Fitting a three-helix minibinder to a pilus assembly protein

The surface this binder covered, on a pilus assembly protein from Oceanospirillaceae, ran from a short N-terminal helix across several strands to a proline-containing loop. It offered a mix of hydrophobic side chains, charges and exposed backbone.

Target sequence: MLARDYQEKRNFIRMQMDVPATITLTHNDQVIQARCLDLSGNGMLLSSPEPIQEESIFHIVISSTRPNLPPLEAEVKCTRCIEKDGQYEIGVLIEDIN

Starting binder, 86 residues: SIRRMIREMREAVRVAQEQGADVYQIGFIIVYLGYIVKLLLRKAEKGDPEAEKYADEIARILERFENGEISADELVREIKNVLNRI

Structure prediction before any mutation:
């Protein structure tokens, strides 16, 4: 598979996890303590105590507790927000990694 | 910068190979590699054909892992070898 084909892929393997994630909303600098539930080559699934508006762009930090991994700091776009069991499942696409 | 991300990822895969990689480590590595591929393609668009070669090498390794053709340990080893040549 060429790199151009990889970038246009619709389905990525999802690596399941449950780690803290800090969200910072760009419009008001509100900080939300969330959880990252999976990672893939182009996106994440988050569990948040608060809703996030679809199409909004925000900052996320997933700190690594392992010395071989840098923290994941990214700008992401919310593609969906679904209320589930008193939390909000937030699907995001990664726009940029710092 | 892409150079910093490549250095960080070289270190991450080196340690993952030495200590074994869990799902959390593999997830981080895959996300970072996906972004590195994007940046290498941007360099190729600006007239760096070697960057496209490396982007293609990384993408092929990622696809083989995602298709179940290689293990996580093989993914880490093959990516380490590519990153050491960039």
């Amino acid at each position: 598979m060429l790199a151009r084909d990889y970038q246009e892929k619709r389905n990525f393997i999802r690596m399941q996890m449950d780690v803290p994630a800090t969200i910072t909303l760009t419009h008001n600098d509100q900080v939300i303590q969330a959880r990252c539930l999976d990672l893939s080559g182009n996106g994440m699934l988050l569990s948040s105590p608060e809703p996030i508006q679809e199409e909004s762009i925000f900052h996320i930090v997933i700190s690594s507790t392992r010395p071989n991994l840098p923290p994941l700091e990214a700008e992401v776009k919310c593609t969906r927000c679904i209320e589930k069991d008193g939390q909000y499942e937030i699907g995001v696409l990664i726009e940029d990694i710092n | 910068s892409i150079r910093r991300m490549i250095r960080e990822m070289r270190e991450a895969v080196r340690v993952a190979q030495e200590q074994g990689a869990d799902v959390y480590q593999i997830g981080f590595i895959i996300v970072y590699l996906g972004y590195i591929v994007k940046l290498l393609l941007r360099k190729a668009e600006k007239g760096d054909p070697e960057a496209e070669k490396y982007a293609d090498e990384i993408a092929r390794i990622l696809e083989r892992f995602e298709n179940g053709e290689i293990s996580a340990d093989e993914l880490v080893r093959e990516i380490k070898n590519v990153l050491n040549r960039i």

The binder's second helix lay across the strands, with its first helix near the loop and the target's C-terminus, and its third along the N-terminal segment. A script chose the swaps, and each step was made on the best design so far, the current lead. All structures and binding outcomes here were computed predictions, and none was measured in an experiment.

The first step was K38Y/E66Y. K38, in helix 2, had hydrogen-bonded to the backbone of target E95, while E66, in helix 3, had bonded to target Y6, K9 and the I13 backbone. The pair scored far below the start. The tyrosine at 66 leaned on target Y6 and I13, but neither new ring kept those polar bonds, a likely cause of the drop.

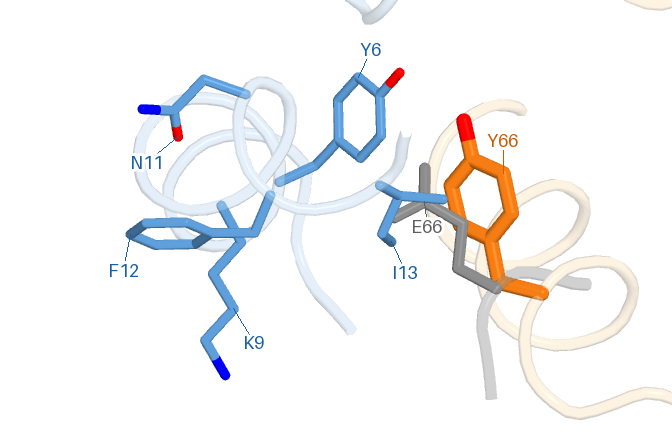
E66Y near target Y6, K9 and I13, with the old side chain gray, the new one orange and target residues blue. Dashes in these pictures mark polar contacts in a single prediction; the description keeps to bonds found in a majority of the models.

Next came R4K/R60E. R4, in helix 1, had bonded to the backbone of target N98, and R60, in helix 3, had grazed target M1 and L2. This was predicted to be deleterious. E60 stayed peripheral and the lysine found no lasting partner, so the missing arginine bond may have mattered.

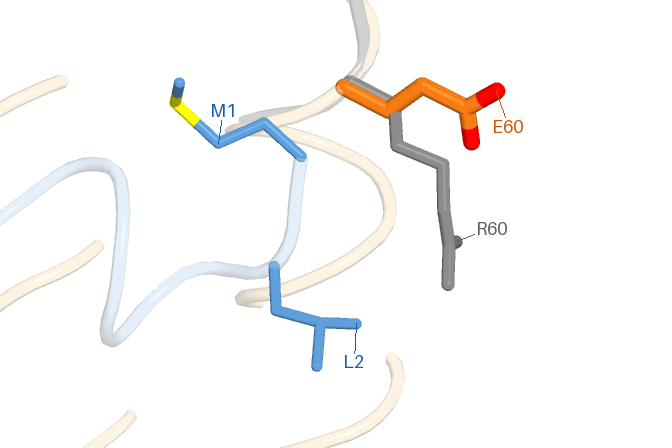
R60E beside target M1 and L2.

D22N/F28N/Y35F changed a loop residue and two in helix 2. D22 had formed a salt bridge with target R66, F28 had nestled among target I62 and L69 through L72, and Y35 had bonded to target D96. The result was far inferior by the score, and the binder could not be placed reliably. Removing a charge, a central ring and a hydroxyl together probably cost too many anchors.

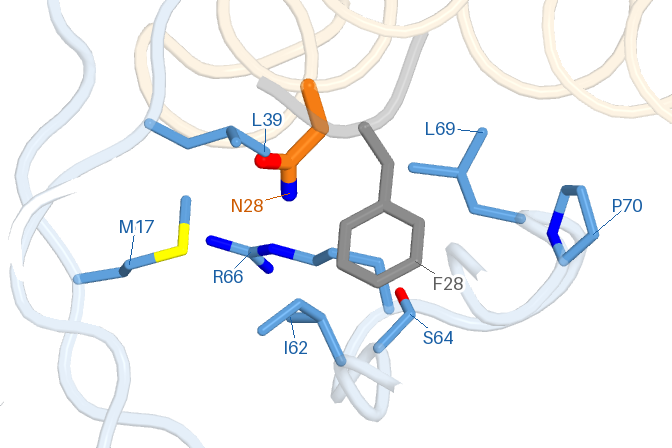
F28N among target L39, I62, L69 and P70.

E66D shortened the acid facing target Y6, K9 and I13 by one carbon. It was predicted to be beneficial and became the current lead. Aspartate gave up the Y6 bond but kept the K9 salt bridge and I13 backbone bond, and added contact with target F12. Binder F65 also reached target I13, suggesting that the shorter acid let helix 3 sit closer.

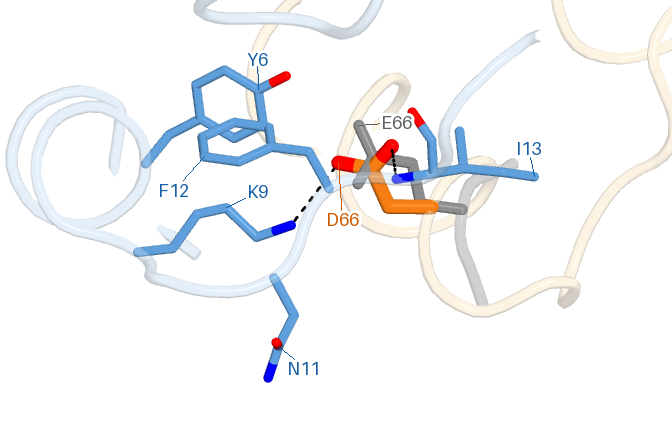
E66D with target Y6, K9, F12 and I13.

A12H enlarged a helix 1 residue that had only brushed target N68 and L69. It scored below the lead. Histidine reached L69, but binder E8 and V15 lost their contacts with target P70 and N68, as though the ring had nudged the loop.

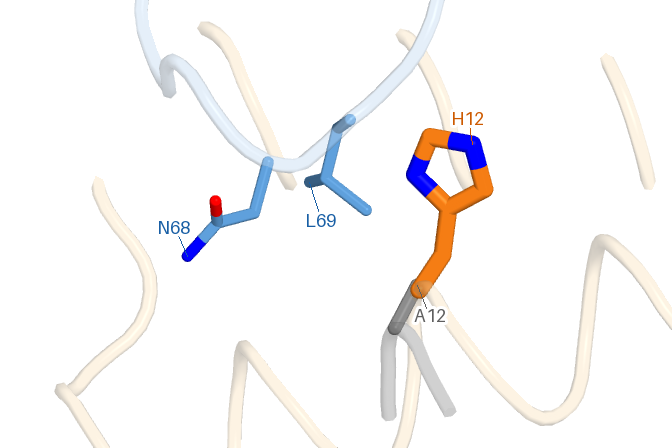
A12H next to target N68 and L69.

Y32Q/D66E replaced a helix 2 ring lying against target P70, L72 and I97, and restored the longer acid opposite target K9. The design was inferior by the score. Glutamine retained only L72, and glutamate lost the I13 backbone bond. Both plausibly hurt, since the reverse swap at 66 had helped on its own.

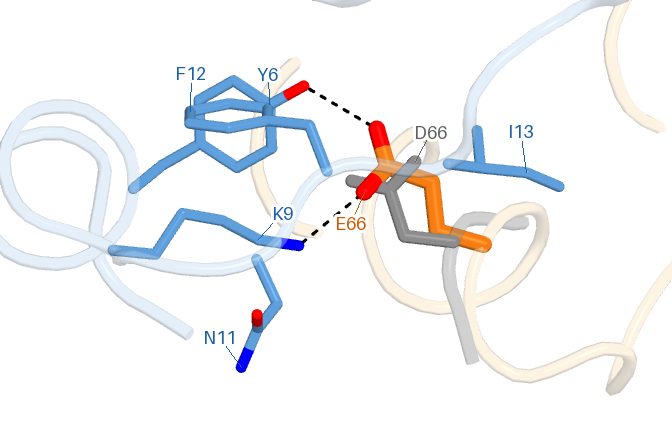
D66E facing target Y6, K9 and I13.

L62F put a ring in helix 3 where leucine had rested against target Y6. The prediction was strongly deleterious. Phenylalanine still met Y6, but binder V23, I30 and V31 lost contacts with target M15, S40 and I94. The extra bulk may have displaced helix 2.

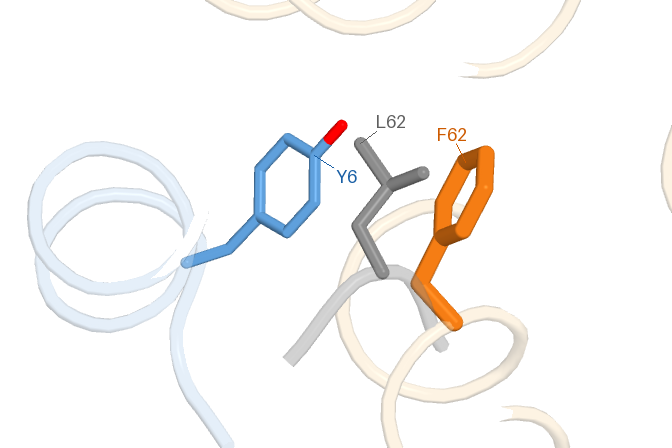
L62F against target Y6.

In Q25T/E63D, the helix 2 glutamine had touched target R66 and L69, and the helix 3 glutamate had bonded to the backbone of target M1. The pair scored above the lead and replaced it. T25 hydrogen-bonded to target R66, as did the backbone of binder G20, while D63 formed a salt bridge with target K9. Either swap could have helped by engaging a positive charge.

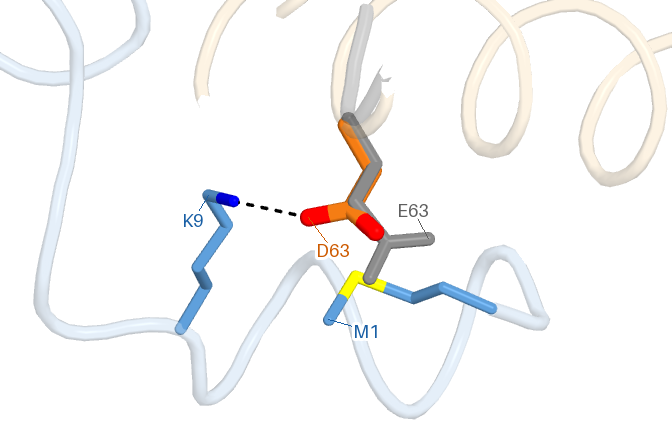
E63D near target M1 and K9.

E8F/E11R/G34S involved three loosely engaged positions. In helix 1, E8 by then had no regular partner and E11 skimmed target N68 and L69; in helix 2, G34 hovered near target Y6, Q7 and G41. The set was predicted to be neutral and was dropped. Serine bonded to Y6, but F8 and R11 stayed unengaged, and losses at binder D22 and Y24 may have offset the gain.

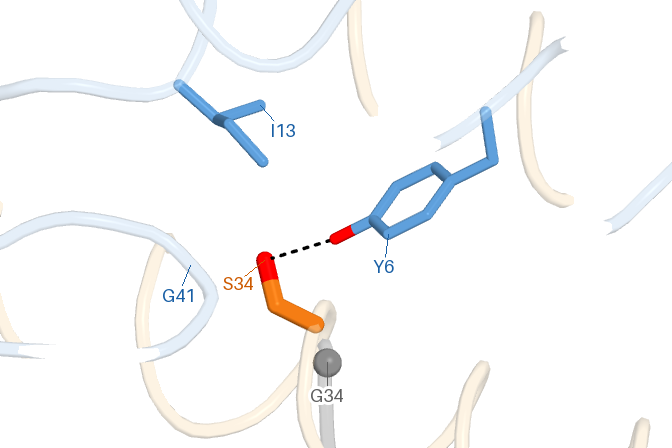
G34S with target Y6, I13 and G41.

V37I added a carbon to a helix 2 residue touching target A3. It scored about level with the lead, which stayed. Isoleucine also reached target Y6, so there seemed to be room here but little to gain.

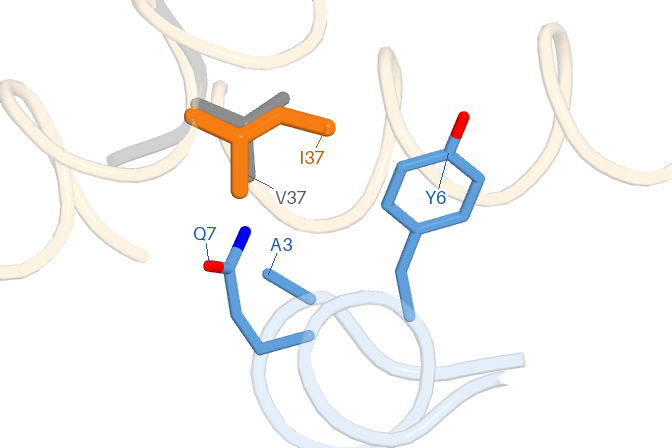
V37I beside target A3, Y6 and Q7.

E8L/F28Y/G34N combined the unpartnered E8, the ring lying on target P70 and L72, and the glycine near target Y6. It was superior by the score and became the current lead. L8 met target P70, Y28 bonded to the P70 backbone while touching L69 and L72, and N34 bonded to Y6 and contacted target G41. Tyrosine offered a hydrogen bond without giving up the ring, though no single swap could be credited.

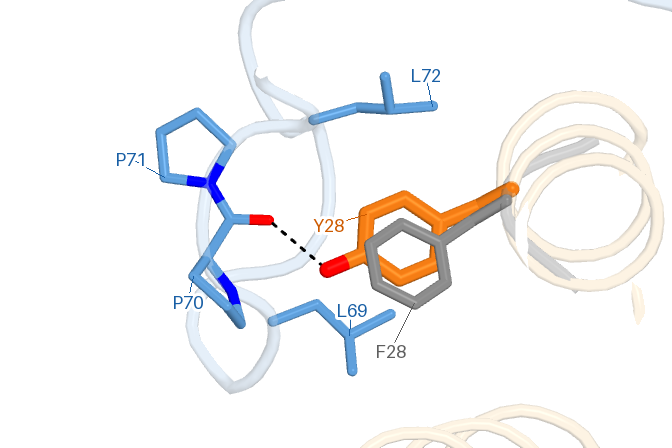
F28Y along target L69, P70, P71 and L72.

D56L/L62F altered helix 3, where D56 had touched target L2 and bonded to the A3 backbone, and L62 had met target Y6. It scored far below the lead. The binder shifted, and neither new residue held on to the target. Leucine could not replace the acid's hydrogen bond, but L62F had already been costly alone, leaving the share of D56L unclear.

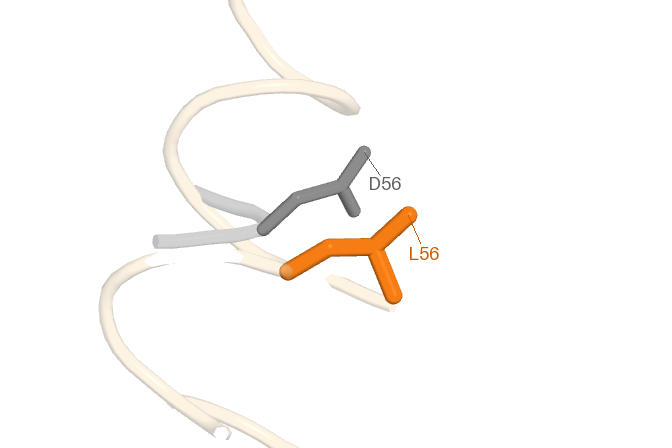
D56L, with the old binder laid onto the new pose and no target residue near enough to draw.

V15K/Y32K put lysines where V15, in helix 1, had touched target R66 and L69, and Y32 had covered target L72 and I97. This was predicted to be highly deleterious. The binder moved, leaving K15 unengaged and K32 only skimming target L72 and E73. Positive charges probably suited neither the hydrophobic patch nor the neighborhood of R66.

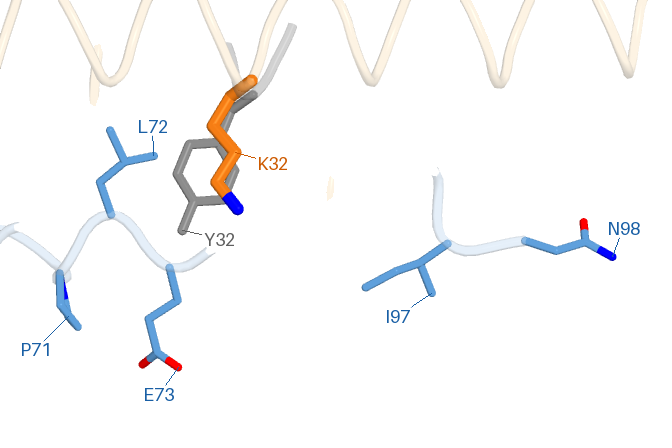
Y32K near target L72, E73 and I97.

Y28D/Y35W/L41I changed three helix 2 residues: Y28 at the target's P70 loop, Y35 at target D96 and I97, and L41 against target A3, R4 and Q7. The design fell far below the lead, with no dependable binding arrangement. Both designs with a small polar residue at 28 had now ended this way, but both had also lost Y35, so either ring might have been decisive.

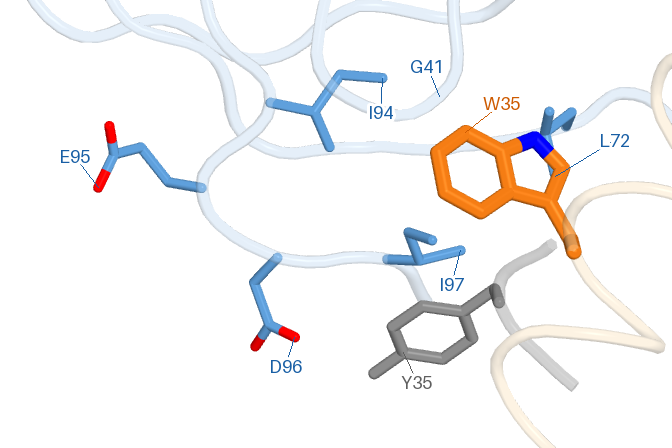
Y35W near target I94, E95, D96 and I97.

I30F enlarged a helix 2 residue that had rested on target M15. It was inferior by the score. The ring additionally reached target F12, I13, S40 and G41, yet binder F65 lost M15 and binder D66 lost a bond to target Y6 seen in this lead. The wider footprint apparently came at the expense of helix 3.

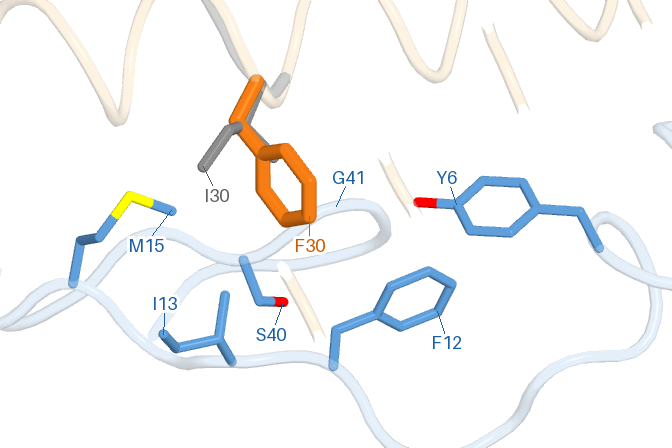
I30F among target F12, I13, M15, S40 and G41.

A12S/A59G replaced two alanines, one now against target L69 and the other, in helix 3, against target A3 and Y6. The prediction was deleterious. Both replacements made only glancing contact. Small hydrophobic side chains seemed to fit these spots, and glycine may also have loosened the helix.

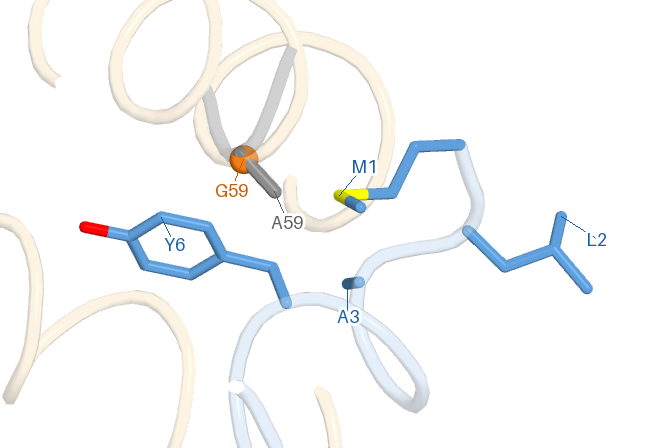
A59G beside target A3 and Y6.

With Q19T/R60Y, the glutamine in helix 1 had bonded to target R66 and N68, and the arginine had lain at the fringe near target M1 and L2. The swaps were predicted to be neutral and were not kept. Threonine preserved the R66 bond and tyrosine stayed marginal, which probably explained the small effect.

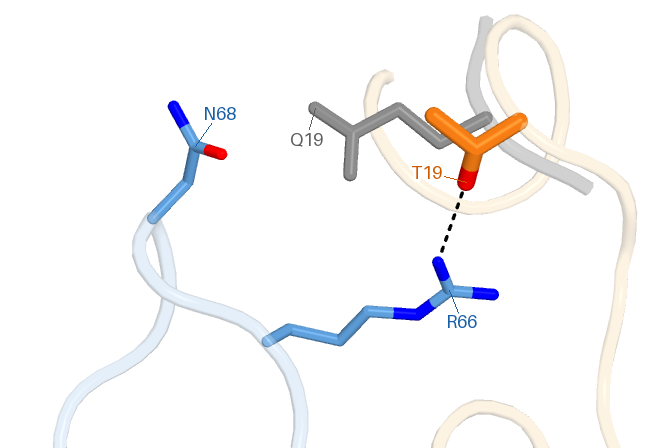
Q19T with target R66 and N68.

E11L/I26F added hydrophobic surface where E11 had skimmed target N68 and L69, and I26, in helix 2, had touched target M15. It scored far below the lead. L11 reached L69 and F26 kept M15, while binder A12 and V15 lost L69 and binder Y24 lost its bond to the target S63 backbone. Crowding was possible, but these contacts did not clearly explain so large a drop.

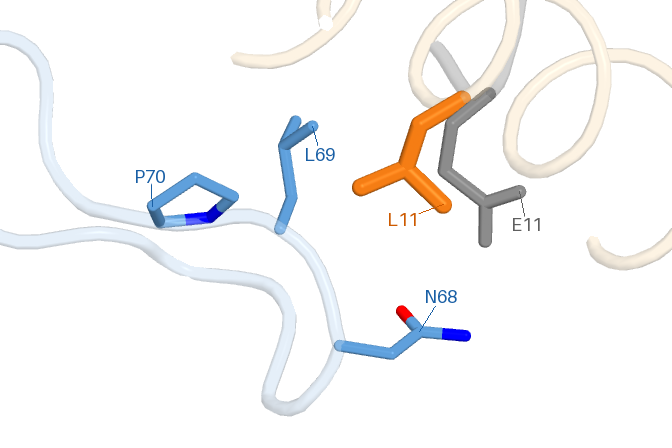
E11L next to target N68, L69 and P70.

The best design carried E8L/Q25T/F28Y/G34N/E63D/E66D. It scored far above the start, and its interface was predicted with confidence.

Final binder: SIRRMIRLMREAVRVAQEQGADVYTIGYIIVYLNYIVKLLLRKAEKGDPEAEKYADEIARILDRFDNGEISADELVREIKNVLNRI

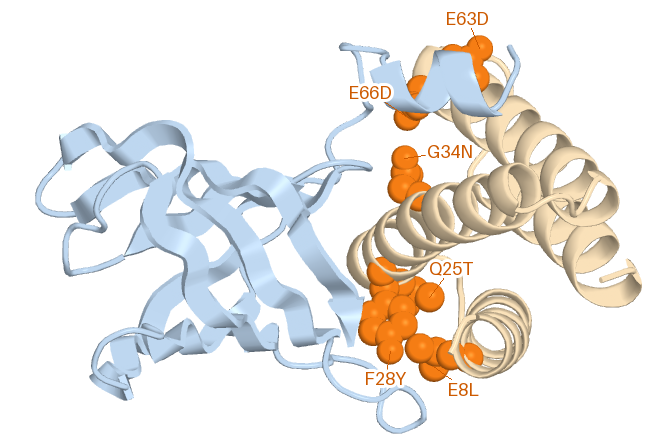
The final complex, with the target pale blue, the binder pale orange and side chains that differ from the start as orange spheres.

For this target, the predictions favored a hydrophobic center on helix 2: aromatic residues at binder positions 28, 32 and 35, alongside V31, covering target L69, L72, I94 and I97. The tyrosines at 28 and 35 also bonded to the target's P70 backbone and D96. Around that center, they favored short acids at binder 63 and 66 for target K9, and polar partners for target R66 at binder 19, 22 and 25. In the best design, binder N34 bonded to target Y6 and binder D56 to the A3 backbone, although many of these preferences rested on grouped swaps.

The predictions also favored modest side chains in snug places, including binder A12, I30, A59 and L62. Rings at 12, 30 and 62 each lowered the score on their own, even while touching the target. Those were the clearest things to avoid, followed by charged or small polar replacements for the central aromatics.